Reading the interface of a minibinder, edit by edit

The target is a YCII-related domain-containing protein from Planktomarina.

Target sequence: MAQFLLTYLEQPQMTSPEEGKAHMGKWMNWLTGLGEAVVYPASPVKRSKVVGPDGVSDEPVAITGFLIVEADDMEAAVKIAQSDPFSDHAKMAVSELMVMGG

Starting binder: SEFSLSGASSEDVQRLLRIIIAAATKSGPSSYSREELKEIIATFARSFPSRKDRLEKEFFARAEESGSGRVSREEARSILRRVLQ

Here is the predicted structure of the unmutated complex.
Amino acid sequence: MAQFLLTYLEQPQMTSPEEGKAHMGKWMNWLTGLGEAVVYPASPVKRSKVVGPDGVSDEPVAITGFLIVEADDMEAAVKIAQSDPFSDHAKMAVSELMVMGG
Amino acid sequence: SEFSLSGASSEDVQRLLRIIIAAATKSGPSSYSREELKEIIATFARSFPSRKDRLEKEFFARAEESGSGRVSREEARSILRRVLQ
Repeated sequence: MAQFLLTYLEQPQMTSPEEGKAHMGKWMNWLTGLGEAVVYPASPVKRSKVVGPDGVSDEPVAITGFLIVEADDMEAAVKIAQSDPFSDHAKMAVSELMVMGG
Repeated sequence: SEFSLSGASSEDVQRLLRIIIAAATKSGPSSYSREELKEIIATFARSFPSRKDRLEKEFFARAEESGSGRVSREEARSILRRVLQ
């Protein structure tokens, strides 16, 4: 088992408030179905700053939300991400997390 | 622009999300009293008012059927999954 960061890379585009609410219901259903595989439940990103050697900027950061899941391998984690109801509305990155030793 | 799961920034959605995670994992109570079920229904109805009556019916039918008047975490998770579908 490994942990994978699932990152939403763009804002989902919905055609109406009703479509948005239906997708939210499906998404909450999906989370409920994942159960113990959810290590960190979804957290939308409110705002971002970029900090570099030349200072702080407000340049766009293509991360609009994330969750962390446990899966056997990258292939399994990709299947989890593909099952996300929002995967048809926003690109997602699946990133395997390194275990930082104890 | 704000990341949105169609209302994900609202306090009501965040409360409901916490309840769903508690039911889906061992982090929540092992079972729910009738009063706890009422609180879940009220929270749920703020986000999904058209599904309130079904959730209420399923929760209380299960609570009545149980010997304790309580609904287990696993049963609550299953009911929430069906109603959210």

Every structure and effect on binding described here comes from computation rather than experiment.

Problem: The starting binder is the initial working design. What does I20→L do in its second helix?

Solution: Predicted binding is much stronger, and the edit is kept. Isoleucine contacts target M28 and T32, while leucine retains only M28. Elsewhere, binder L17 gains target M28, binder T25 reaches target E36, and binder R81 hydrogen-bonds to the target N29 backbone, although some other packing is lost. Moving the side chain's branch away from the backbone may let the helix settle better.

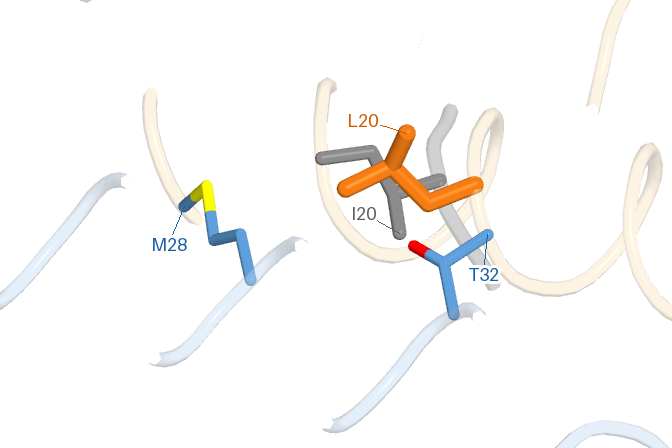
I20→L beside target M28 and T32, with the old side chain gray, the new one orange and target residues blue. Only one of the repeated predictions is pictured each time, with dashes for its possible hydrogen bonds; only those that persist from model to model count as bonds in the text.

Problem: What follows from R81→W in the binder's fifth helix?

Solution: Predicted affinity decreases sharply, so R81 stays. Arginine hydrogen-bonds with target N29 and lies against T32 and G33, whereas the tryptophan variant cannot be placed reliably. A rigid ring probably cannot reproduce that polar network.

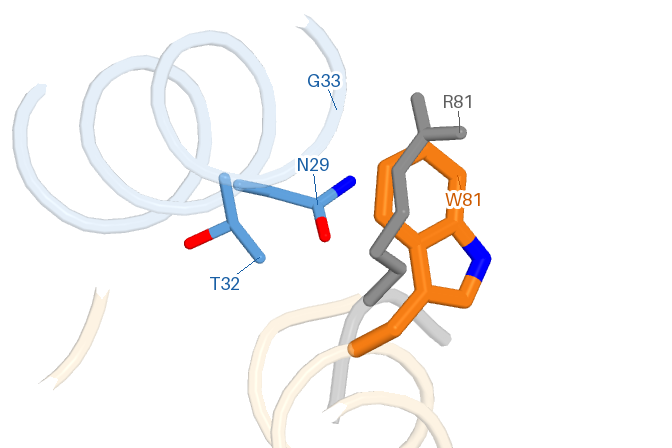
R81→W with target N29, T32 and G33.

Problem: Does S6→T, in the binder's first helix, make a difference?

Solution: The modelled interaction is about the same, and S6 remains. Serine grazes target K21 and M24, and threonine only K21, so the added methyl group appears to find little to do.

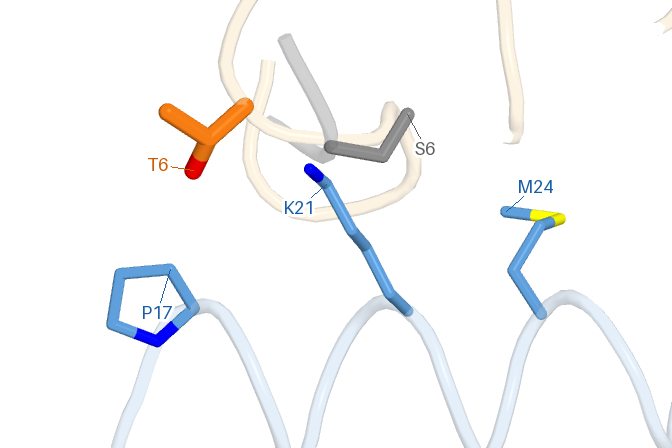
S6→T near target P17, K21 and M24.

Problem: How does S47→W fare in the binder's third helix?

Solution: Predicted binding is far weaker, and the edit is dropped. Serine takes part in a backbone hydrogen bond with target K21, but with tryptophan no dependable complex emerges. The large ring may not fit here.

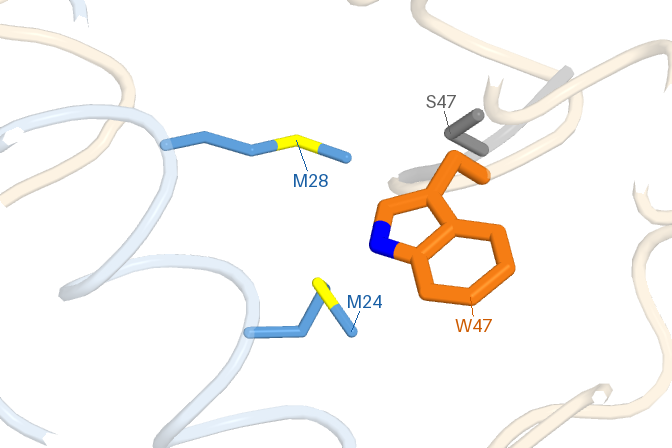
S47→W alongside target M24 and M28.

Problem: This round tries E2→N in the binder's first helix. What does removing the charge do?

Solution: Predicted affinity is essentially unchanged, so the working design keeps E2. Glutamate only brushes target Q11, and asparagine has no lasting contact. Neither polar side chain seems to contribute much.

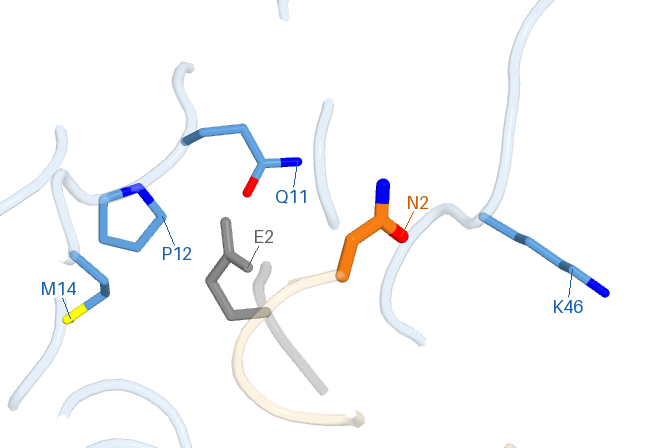
E2→N with target Q11, P12, M14 and K46.

Problem: What is the effect of L17→R in the binder's second helix?

Solution: The modelled interaction gets much weaker, and L17 is retained. Leucine rests against target W27 and M28, while the arginine variant has no trustworthy placement. Burying a charge against these nonpolar side chains is probably costly.

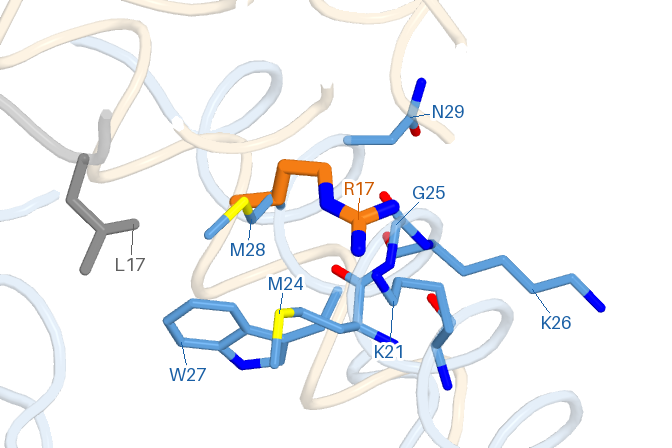
L17→R, laid onto the earlier design's pose, near target residues including M24, W27 and M28.

Problem: What happens with L20→V in the binder's second helix?

Solution: There is a large decrease in predicted affinity, so L20 stays. Valine still meets target M28, but the binder shifts: its A24 loses target T32, and its T25 and K26 lose target E36. Valine and isoleucine both branch next to the backbone and both trail leucine, suggesting that shape matters as well as hydrophobicity.

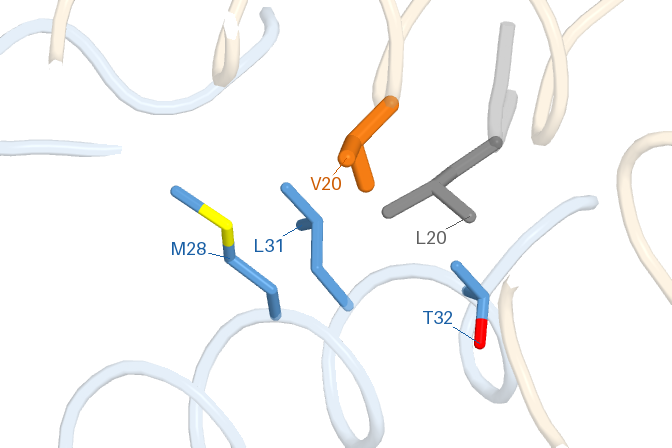
L20→V beside target M28, L31 and T32.

Problem: In the same binder helix, how does V13→W turn out?

Solution: Predicted binding is much weaker, and the edit is set aside. In the working design valine contacts target M28; with tryptophan, the binder's position becomes uncertain. The space may suit only a compact side chain.

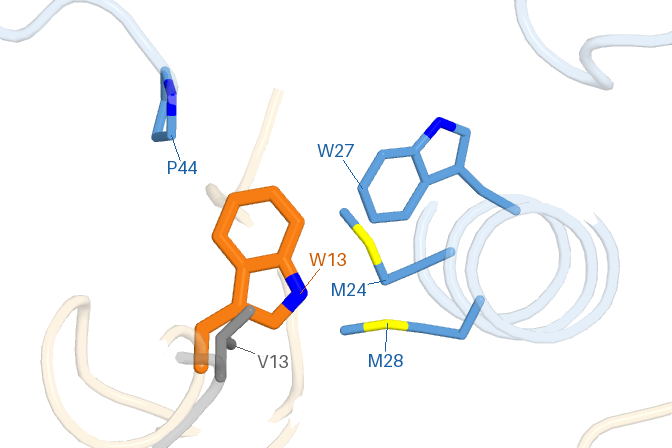
V13→W with target M24, W27, M28 and P44.

Problem: What about A24→L, at the end of the binder's second helix?

Solution: Predicted affinity decreases steeply, leaving A24 in place. Alanine sits against target T32, and the leucine variant finds no convincing arrangement. The helices plausibly approach too closely to admit leucine.

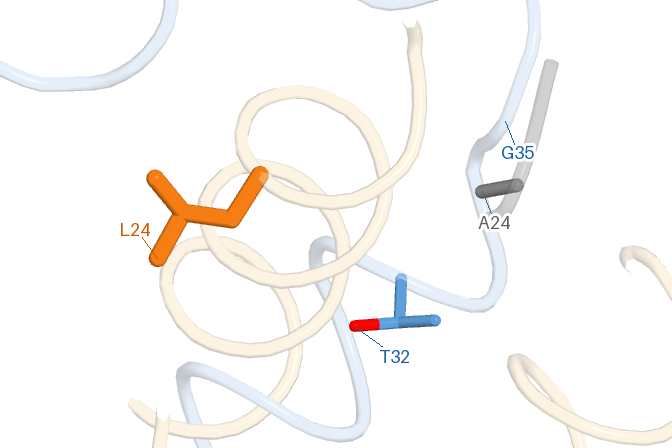
A24→L, superimposed on the earlier design's pose, with target T32 and G35.

Problem: How does the binder's second helix take V13→M, which brings a flexible side chain?

Solution: The modelled interaction gets far weaker, so V13 remains. Methionine keeps target M28 and adds M24. Some contacts appear elsewhere, but binder F48, R81 and L84 lose packing with target M24, N29 and G25, respectively. Like tryptophan, methionine may be too large, gaining contact at the expense of other residues.

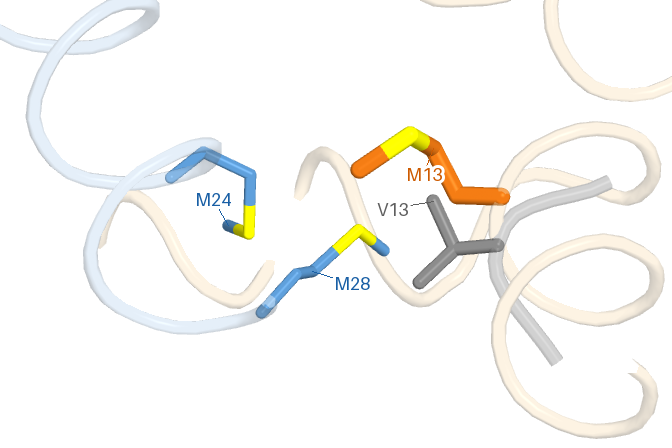
V13→M next to target M24 and M28.

Problem: F48→Y adds a hydroxyl group in a binder loop. What is the result?

Solution: Much weaker binding is predicted, and F48 is kept. Phenylalanine lies across target K21, M24, G25 and M28, whereas tyrosine yields no reliable complex. Glycine leaves room for a ring to approach the target helix, and the hydroxyl may crowd that spot or be buried without a partner.

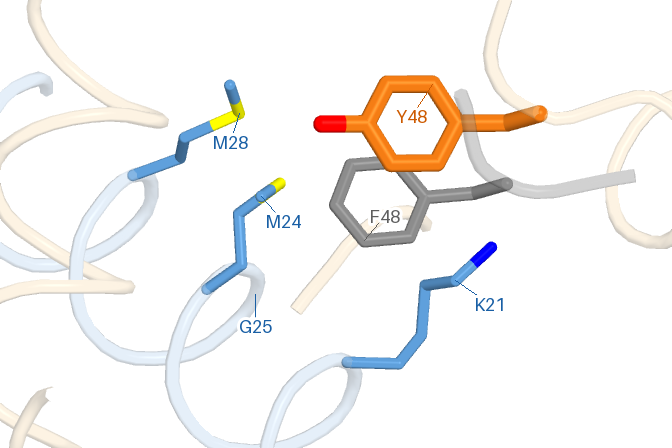
F48→Y, overlaid on the earlier design's pose, with target K21, M24, G25 and M28.

Problem: What does S47→V do in the binder's third helix?

Solution: Predicted affinity increases, and V47 joins the working design. The backbone hydrogen bond with target K21 gives way to a glancing contact with target M24, while binder L5 gains target M14 and G20. Valine's own contact hardly explains the gain; being much smaller than tryptophan, it may adjust the fit without disrupting it.

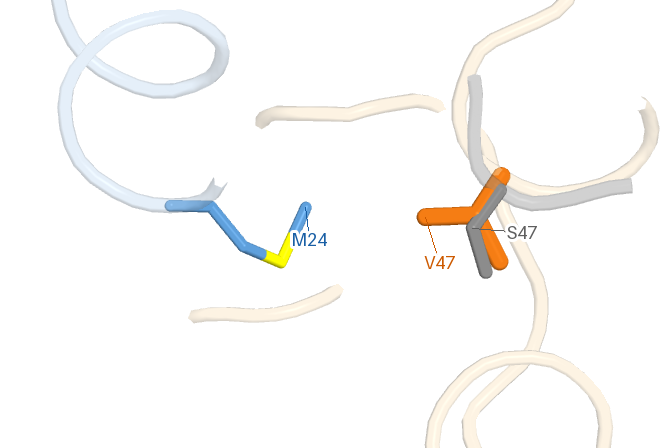
S47→V beside target M24.

Problem: This round makes K26→R in the loop after the binder's second helix. Does it matter?

Solution: Predicted binding holds about level, so K26 stays. Arginine preserves the backbone hydrogen bond with target E36 and adds a salt bridge to it, while binder S6 gains a backbone hydrogen bond with target K21. The cost of taking charged groups out of water may offset these additions.

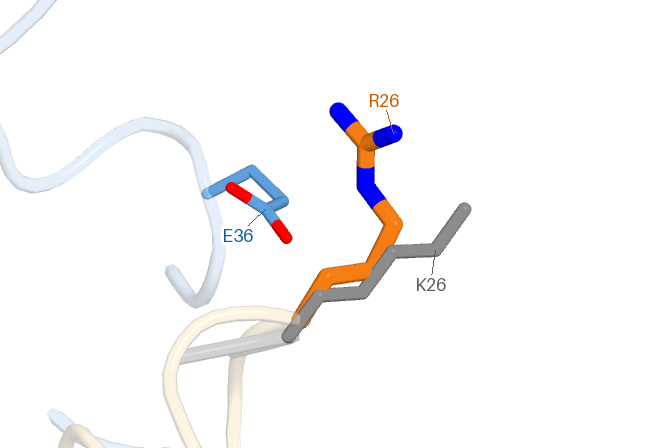
K26→R with target E36.

Problem: What comes of E2→L in the binder's first helix?

Solution: The modelled interaction gets stronger, and L2 is carried forward. Glutamate has no stable partner in the working design, but leucine nestles against target Y8, P12 and F86. Binder S1 and L5 also gain backbone hydrogen bonds with target Q11 and K21, respectively. Covering these largely nonpolar rings probably anchors the beginning of the binder.

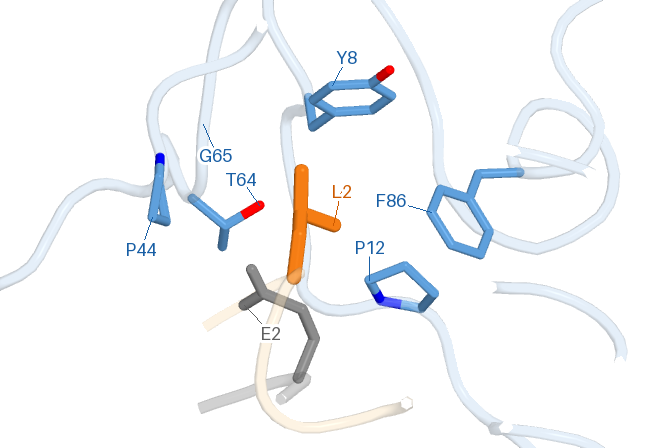
E2→L among target residues including Y8, P12, P44 and F86.

Problem: At that same binder position, how does L2→S compare?

Solution: Predicted binding is weaker, so leucine stays. Serine gives up the packing with target Y8 and P12 and only skims F86, and the backbone hydrogen bonds of binder S1 and L5 disappear. Together with glutamate and asparagine, it suggests that polar residues leave this patch unused.

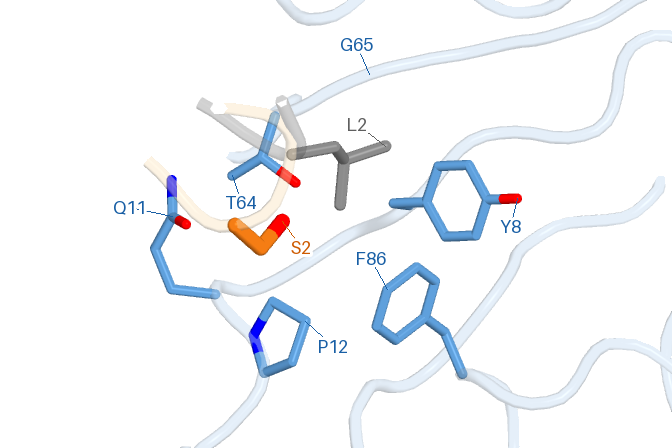
L2→S with target residues including Y8, Q11, P12 and F86.

Problem: What does T25→A change in the loop after the binder's second helix?

Solution: Predicted affinity decreases, and T25 is retained. Threonine leans on target G35 and E36, whereas alanine makes no persistent contact, probably because it is too short.

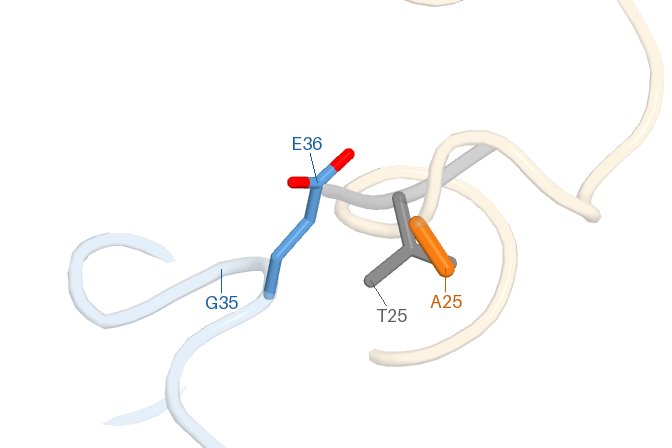
T25→A near target G35 and E36.

Problem: How does Q85→N fare at the binder's C-terminus?

Solution: The modelled interaction scarcely changes, and Q85 remains. Both amides make only faint contact with target K26 and N29, consistent with a position at the edge of the interface.

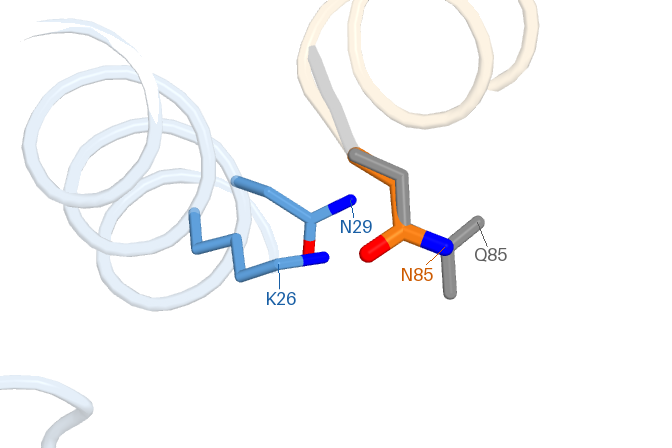
Q85→N beside target K26 and N29.

The best design overall carries E2→L + I20→L + S47→V, and its predicted binding is much stronger than the starting binder's.

Final binder: SLFSLSGASSEDVQRLLRILIAAATKSGPSSYSREELKEIIATFARVFPSRKDRLEKEFFARAEESGSGRVSREEARSILRRVLQ

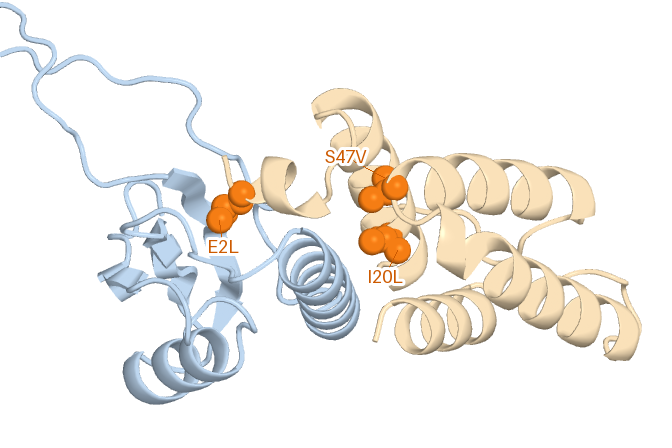
The whole final complex, with the target pale blue, the binder pale orange and side chains that differ from the start as orange spheres.

The predictions favor a closely fitted nonpolar surface against the target helix bearing M24, W27 and M28. On the binder, that means leucine at 17 and 20, phenylalanine at 48, compact valines at 13 and 47, and a small alanine at 24. Leucine at binder position 2 extends the interface to target Y8, P12 and F86. Around this core, the predictions favor binder R81 for hydrogen bonds with target N29, and binder T25 for contact with target G35 and E36.

The binder changes they disfavor are extra bulk at 13 or 24, tryptophan at 47 or 81, arginine at 17, a ring hydroxyl at 48, branching next to the backbone at 20, a polar residue at 2 and trimming 25 to alanine. The conservative swaps tried at 6, 26 and 85 leave predicted binding about the same.